The target is a bacterial thioredoxin-like fold domain-containing protein.

Target sequence: MDAPLQRTIRIGNATVGLLGLNVALAQLSGKDISEDDAVKFLYEQVSRKNYIPDQAVIPYKEALRREYRRYFNMEESAGQGLTIRVLGRPCVTCNKLKTMLIDILHEKGVAADIEDVQDLDEIWRYGVTKTPALIINGEVKSAGIQPPRVKIEQWIEEAIAE

Starting minibinder: DRRRREALREIRRIVRRFIREKGVSRLTLESANYLRNMLVWELRMSGEEPVVNAYRSGGRYSIYVSLRGYLFEIDRYGNVRPRR

Structure prediction before any mutation:
Amino acid sequence: MDAPLQRTIRIGNATVGLLGLNVALAQLSGKDISEDDAVKFLYEQVSRKNYIPDQAVIPYKEALRREYRRYFNMEESAGQGLTIRVLGRPCVTCNKLKTMLIDILHEKGVAADIEDVQDLDEIWRYGVTKTPALIINGEVKSAGIQPPRVKIEQWIEEAIAE
Amino acid sequence: DRRRREALREIRRIVRRFIREKGVSRLTLESANYLRNMLVWELRMSGEEPVVNAYRSGGRYSIYVSLRGYLFEIDRYGNVRPRR
Repeated sequence: MDAPLQRTIRIGNATVGLLGLNVALAQLSGKDISEDDAVKFLYEQVSRKNYIPDQAVIPYKEALRREYRRYFNMEESAGQGLTIRVLGRPCVTCNKLKTMLIDILHEKGVAADIEDVQDLDEIWRYGVTKTPALIINGEVKSAGIQPPRVKIEQWIEEAIAE
Repeated sequence: DRRRREALREIRRIVRRFIREKGVSRLTLESANYLRNMLVWELRMSGEEPVVNAYRSGGRYSIYVSLRGYLFEIDRYGNVRPRR
């Protein structure tokens, strides 16, 4: 099975998900391969699992080159997508946070992958001890309280500016 | 209004074609990812500027589409309904 995390990445001014990228990157570890050939390999792997129209091939390869450089520590920081996780057991507060996130993303015109993590063993793996917890691009932004809408808006804007 | 009805119809057309062509009865991680990308690109190719969010809760997948200032939800069975 592919890795449980899909990545949200930017392709020009669009945002899409990519399944299979992390597995393909791991297969390049330790190989003596040029950057151009690595990008070709990555594209071949992700195109099997992801809808990619013909006119997007070049911008997809450009995005894959950035992700290759990031994975192998070649000082690449631009172009990352937005991933939001809400941690907590099902409750009224968690549903309100979900609805608030969807509304904020809609109003701002921002695309994100949103995951509602409810399994306690999974929650503990993120290193939080209080719920509800909000994680944006791997950073814990709040835990144990429902943040005000203004704070969520600010954190989202900071994340897309990175 | 007419703009929202048109947007809903266009989203439904894409989702129904996806389900028919891929034989999907219920969204999974792979099919939800494929459909979210298909919505992004096919709507953009028709001249729209959608924002498509993937939502996941355990094994349940849904997709939210912002189009022409309206918000639509696609549930795990491919049913599309307006939210705003």

All structures and changes in binding described here were predicted by computation, and none was checked experimentally.

## Mutant 1: positions 36 and 53

Changing the binder's Arg36 to Met and Asn53 to Arg was disfavored by the calculation. Arg36, in the second helix, had lain against target Val16 and Gly17 and formed a salt bridge with Asp113. Asn53, in the first strand, had hydrogen-bonded to the backbone of target Ala112. The mutant could not be placed reliably on the target, so the lost charge pair and the bulkier strand residue both remained possible causes.

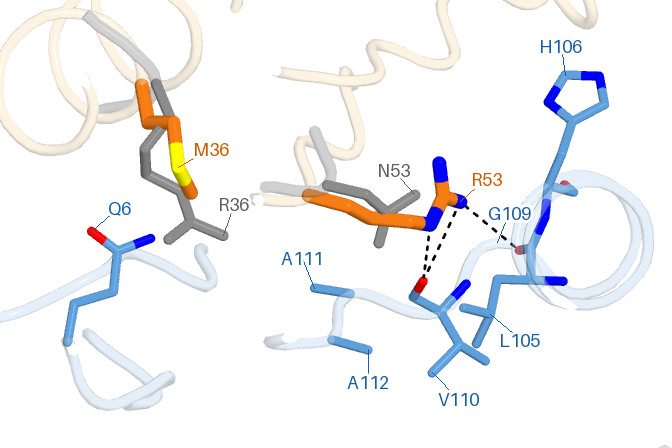
Arg36 to Met and Asn53 to Arg, with target Leu105, His106 and Gly109 to Ala112; old side chains are gray, new ones orange and target residues blue. These views use one predicted model apiece and draw its polar contacts as dashes; the text counts only contacts that most of the models share.

## Mutant 2: positions 54 and 55

Ala54 to Val with Tyr55 to Leu, both in the first strand, was expected to give a stronger binder and became the parent sequence. Val54 only grazed target Gln6 and Ile114, without alanine's backbone hydrogen bonds to Ala112 and Ile114. Leu55 kept tyrosine's contact with Ile114 but gave up Lys98 and Asp116. The binder's Arg36 lost its salt bridge, while its Asn53 gained bonding to target Val110 and its Ser57 to Lys98. The strand may have settled into a better fit, though neither substitution could be credited alone.

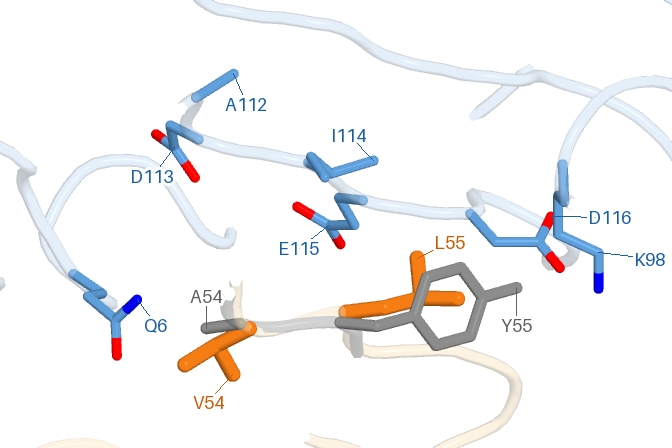
Ala54 to Val and Tyr55 to Leu, with target Gln6, Lys98 and Ala112 to Asp116.

## Mutant 3: position 45

Met45 to Phe, in the second helix, was predicted to be helpful and was carried forward. Methionine had rested on target Pro53, whereas phenylalanine covered both Pro53 and Gln55. The binder's Asn37 also gained contact with target Tyr51. Aromatic rings stack well on proline, which probably suited this patch.

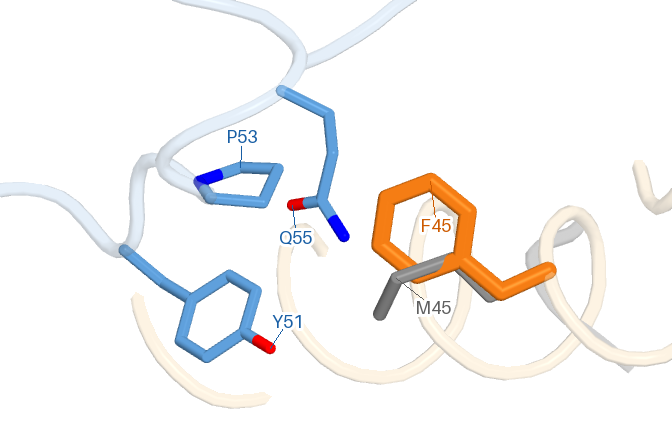
Met45 to Phe, with target Tyr51, Pro53 and Gln55.

## Mutant 4: position 70

Tyr70 to Phe was predicted to be harmless but no improvement, and the parent sequence stood. Either ring, on the third strand, only brushed target His106, so the hydroxyl apparently contributed little.

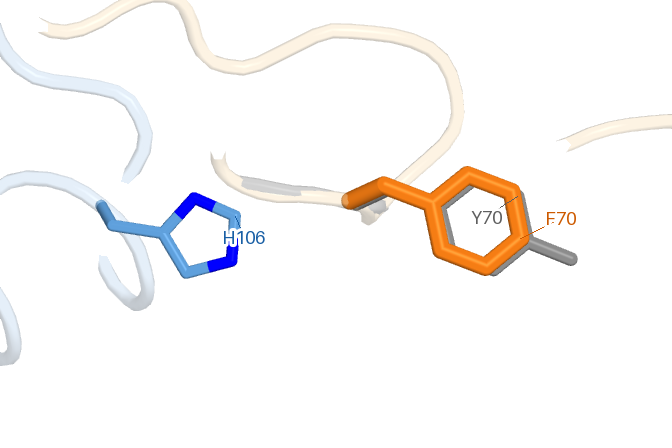
Tyr70 to Phe, with target His106.

## Mutant 5: positions 69 and 70

The calculation was indifferent to Gly69 to Gln with Tyr70 to Arg, and the pair was not kept. Loop residue 69 still hydrogen-bonded to target His106 through its backbone, which needs no particular side chain. Arg70 stayed as marginal to His106 as tyrosine had been.

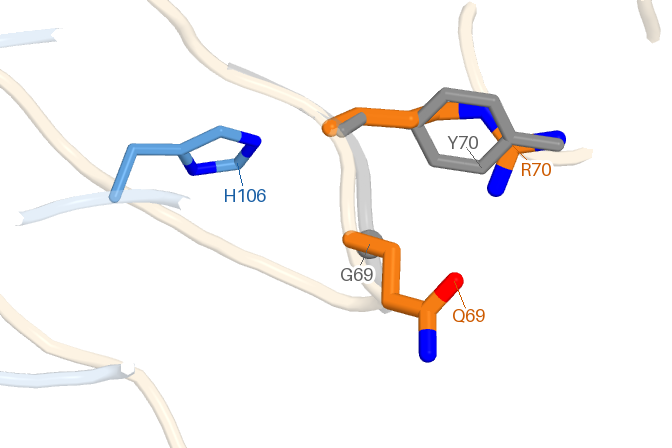
Gly69 to Gln and Tyr70 to Arg, with target His106.

## Mutant 6: position 40

Val40 to Ala was expected to make a much weaker binder and was dropped. Valine had sat against target Val16 from the second helix, and with alanine no dependable binding arrangement emerged. Removing two methyl groups probably left a gap in a close hydrophobic fit.

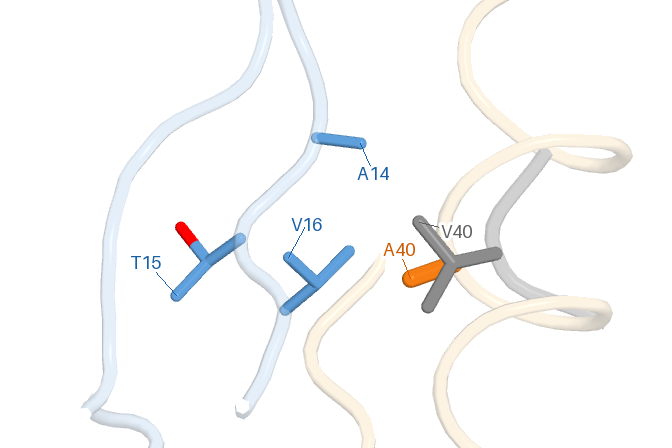
Val40 to Ala, with target Ala14, Thr15 and Val16.

## Mutant 7: positions 56 and 57

Arg56 to Glu with Ser57 to Gly, at the end of the first strand, was strongly disfavored by the calculation. Glu56 kept the backbone bond to target Asp116 but lost arginine's salt bridge with Glu115, bringing a negative charge to an acidic stretch. Gly57 lacked serine's hydrogen bonds to target Lys98 and Asp116. Either loss could have accounted for the result.

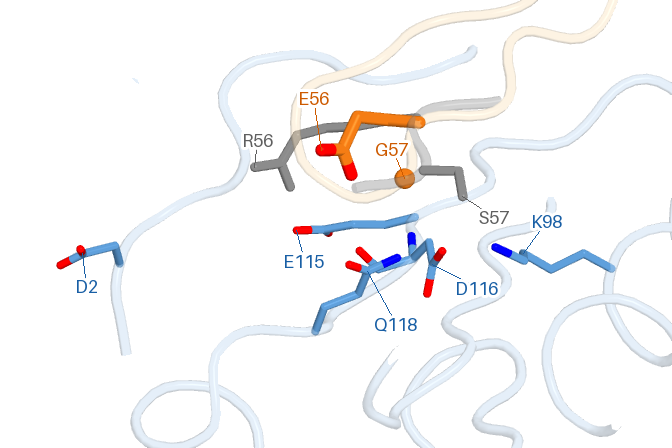
Arg56 to Glu and Ser57 to Gly, with target Lys98, Glu115, Asp116 and Gln118.

## Mutant 8: position 44

Arg44 to Ile was predicted to be neutral, leaving the parent sequence in place. Arginine had reached from the second helix to target Asn13 and Ala14, while isoleucine met only Ala14. Neither the positive charge nor the Asn13 contact seemed necessary.

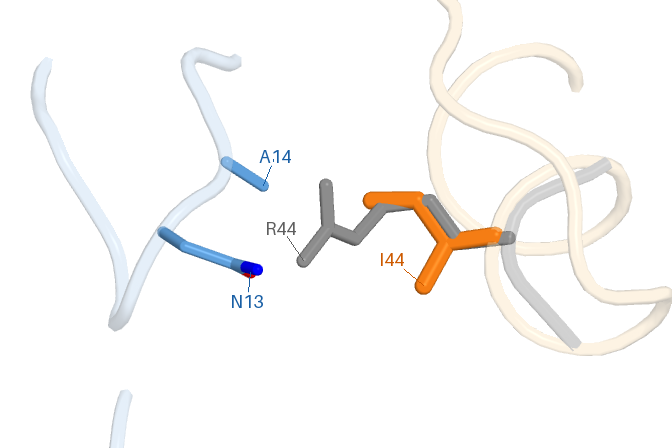
Arg44 to Ile, with target Asn13 and Ala14.

## Mutant 9: positions 30 and 44

Glu30 to Ile with Arg44 to Asp, both in the second helix, was predicted to be very harmful. Ile30 lay against target Leu19 as glutamate had, but Asp44 made no lasting contact. A short, charged side chain may have failed to cover Ala14 as arginine and isoleucine did, although position 30 could have shared the blame.

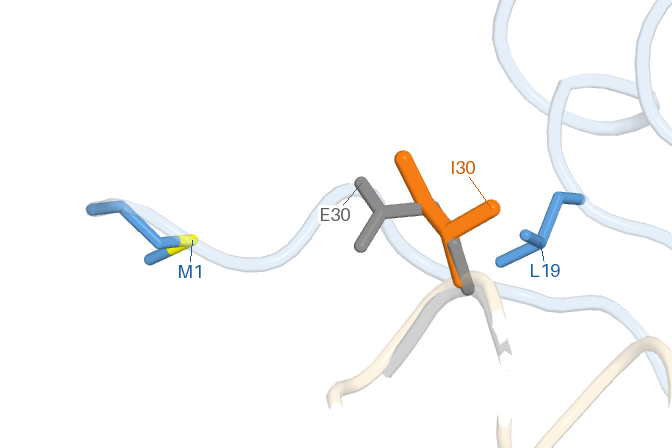
Glu30 to Ile, with target Met1 and Leu19.

## Mutant 10: positions 41 and 52

A much weaker binder was expected from Trp41 to Ile with Val52 to Asn. From the second helix, tryptophan had spanned target Ile11, Ala14, Val16, Tyr51, Pro53, Ala56 and Tyr60, hydrogen-bonding to Tyr60. Isoleucine reached only Tyr51, Pro53 and Tyr60, without that bond, and the binder's Phe45 came off Pro53. Strand residue 52 stayed peripheral, near target Ala111, so an underfilled pocket was the likelier cause.

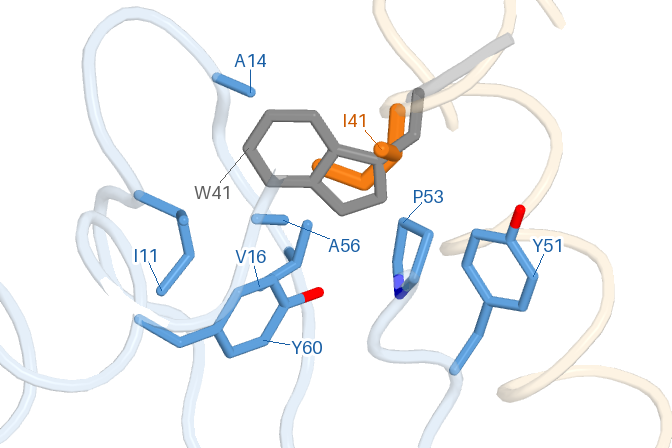
Trp41 to Ile, with target Ile11, Ala14, Val16, Tyr51, Pro53, Ala56 and Tyr60.

## Mutant 11: positions 30 and 55

Glu30 to Met with Leu55 to Tyr was heavily disfavored by the calculation. Met30 kept the contact with target Leu19. Tyr55 added target Lys98 and a hydrogen bond to Asp116, and the binder's Arg36 regained its salt bridge, while its Asn53 lost the bond to target Val110. These contacts, mostly gains, did not explain the outcome. It was consistent with a preference for Leu55, but also with a need for Glu30.

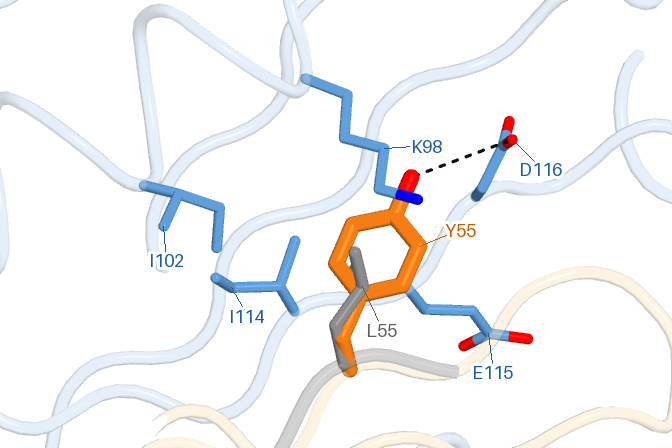
Leu55 to Tyr, with target Lys98, Ile102, Ile114, Glu115 and Asp116.

## Mutant 12: positions 36 and 41

Arg36 to Thr with Trp41 to Leu was predicted to be harmful. Threonine lost arginine's hold on target Val16. Leucine, like isoleucine before it, met only target Tyr51, Pro53 and Tyr60 and could offer no side-chain hydrogen bond. Both substitutions thinned the helix's contact surface, and their effects could not be separated.

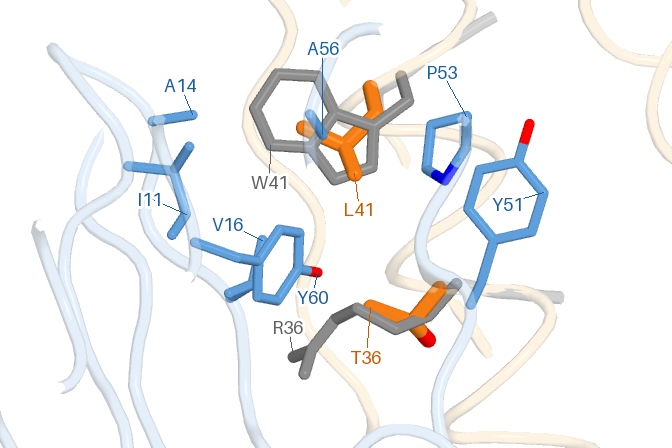
Arg36 to Thr and Trp41 to Leu, with target Ile11, Ala14, Val16, Tyr51, Pro53 and Tyr60.

## Mutant 13: position 54

Val54 to Leu was expected to yield a far weaker binder. Valine had made only slight contact with target Ile114, yet leucine left the complex without a well-defined arrangement. Since both alanine and valine had been accommodated, the longer side chain may have been too large for this part of the strand.

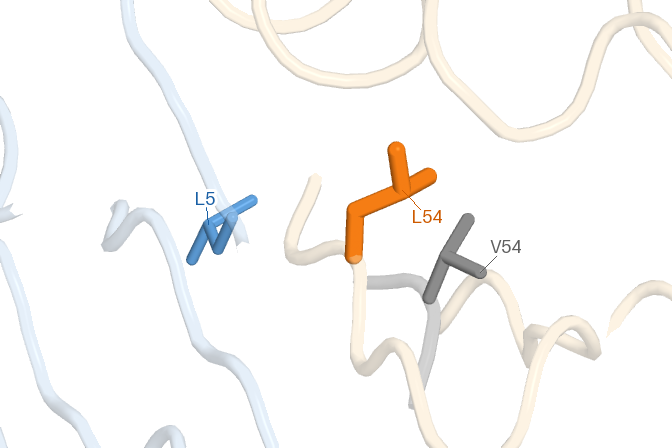
Val54 to Leu, with target Leu5.

## Mutant 14: positions 42 and 51

Glu42 to Lys with Val51 to Trp left predicted binding about the same and was not adopted. In the helix, Lys42 lost glutamate's hydrogen bond to target Tyr51. In the strand, Trp51 traded target Ala111 for Leu105 and His106 and bonded to the Val110 backbone. The binder's Asn53 and Gly69 lost their bonds to target Val110 and His106, respectively, so gains and losses may have cancelled.

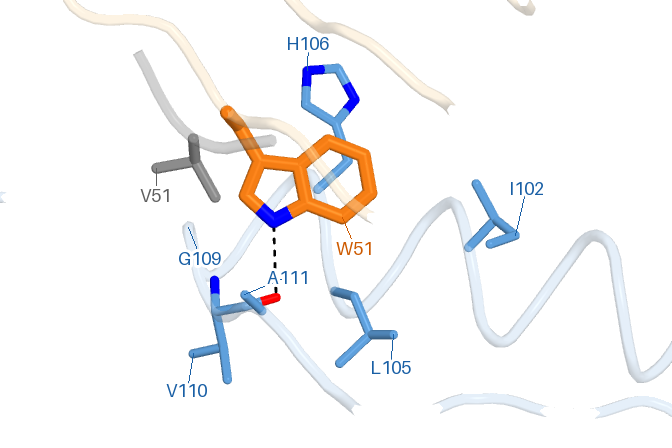
Val51 to Trp, with target Leu105, His106, Gly109, Val110 and Ala111.

## Mutant 15: positions 42 and 53

The calculation favored Glu42 to Asp with Asn53 to Ile, and this mutant became the parent sequence. Asp42 preserved the hydrogen bond to target Tyr51. Ile53 exchanged asparagine's bonds to the Val110 and Ala112 backbones for hydrophobic contact with target Leu105 and Ile114. The binder's Val54 regained backbone pairing with target Ala112, and its Arg36 the salt bridge with Asp113. Isoleucine suits both strands and nonpolar surfaces, making it a plausible contributor, though it was not tested alone.

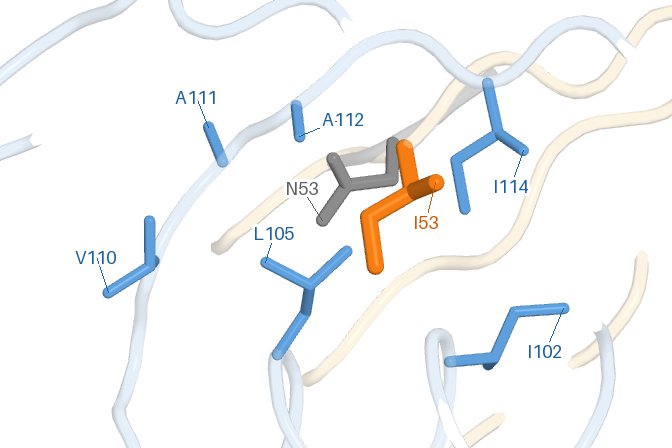
Asn53 to Ile, with target Leu105, Val110, Ala111, Ala112 and Ile114.

## Mutant 16: positions 46 and 70

Ser46 to Ala with Tyr70 to Phe was predicted to make little difference and was not retained. Helix residue 46 had no persistent target contact in either form, and Phe70 again merely skimmed target His106.

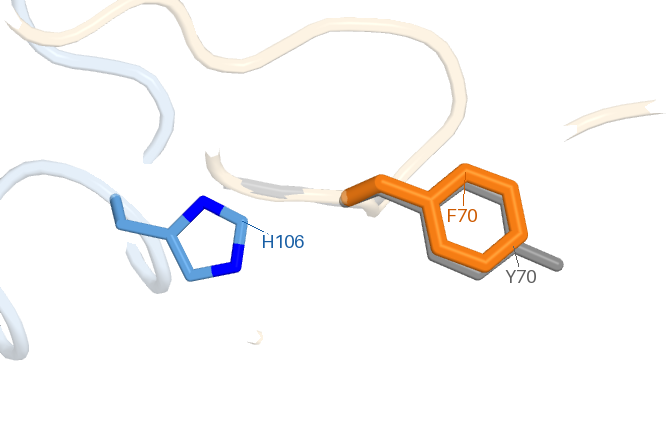
Tyr70 to Phe, with target His106.

## The resulting design

Mutant 15 was the best overall, carrying Glu42 to Asp, Met45 to Phe, Asn53 to Ile, Ala54 to Val and Tyr55 to Leu. It was expected to be a much stronger binder than the starting design, and its interface was modelled with confidence.

Final sequence: DRRRREALREIRRIVRRFIREKGVSRLTLESANYLRNMLVWDLRFSGEEPVVIVLRSGGRYSIYVSLRGYLFEIDRYGNVRPRR

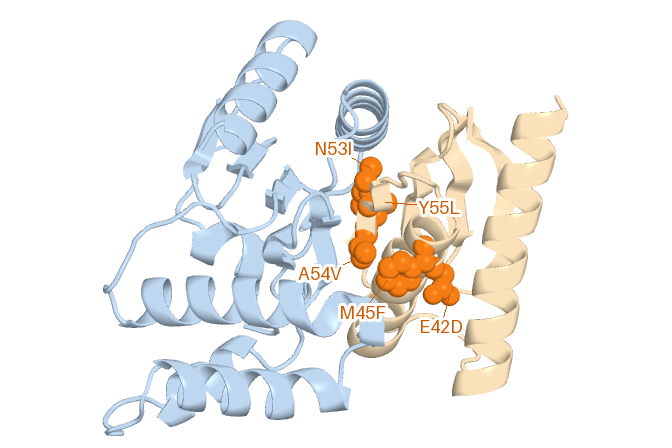
The whole final complex, with the target pale blue, the binder pale orange and side chains that differ from the start as orange spheres.

## What the predictions favored

The predictions favored a helix and a strand gripping the target together. On the binder's helix, they favored Trp41 filling the pocket around target Val16, Tyr51 and Tyr60, Val40 against Val16, and an aromatic ring at 45 over Pro53. The best design also kept Arg36 paired with target Asp113 and an acid at 42 bonded to Tyr51.

The favored strand paired through its backbone with target Ala112, Ile114 and Asp116. It had aliphatic Ile53 and Leu55 against target Ile114, a compact residue at 54, Arg56 opposite Glu115, and Ser57 bonding to Lys98 and Asp116. Binder positions 46, 69 and 70 tolerated the changes tried, and 44 accepted isoleucine.

The clearest things to avoid were alanine at 40 and leucine at 54, each strongly disfavored on its own. Evidence from paired substitutions only also argued against shrinking Trp41, replacing Arg36, Glu30 or Ser57, restoring Tyr55, and placing arginine at 53 or an acid at 44 or 56.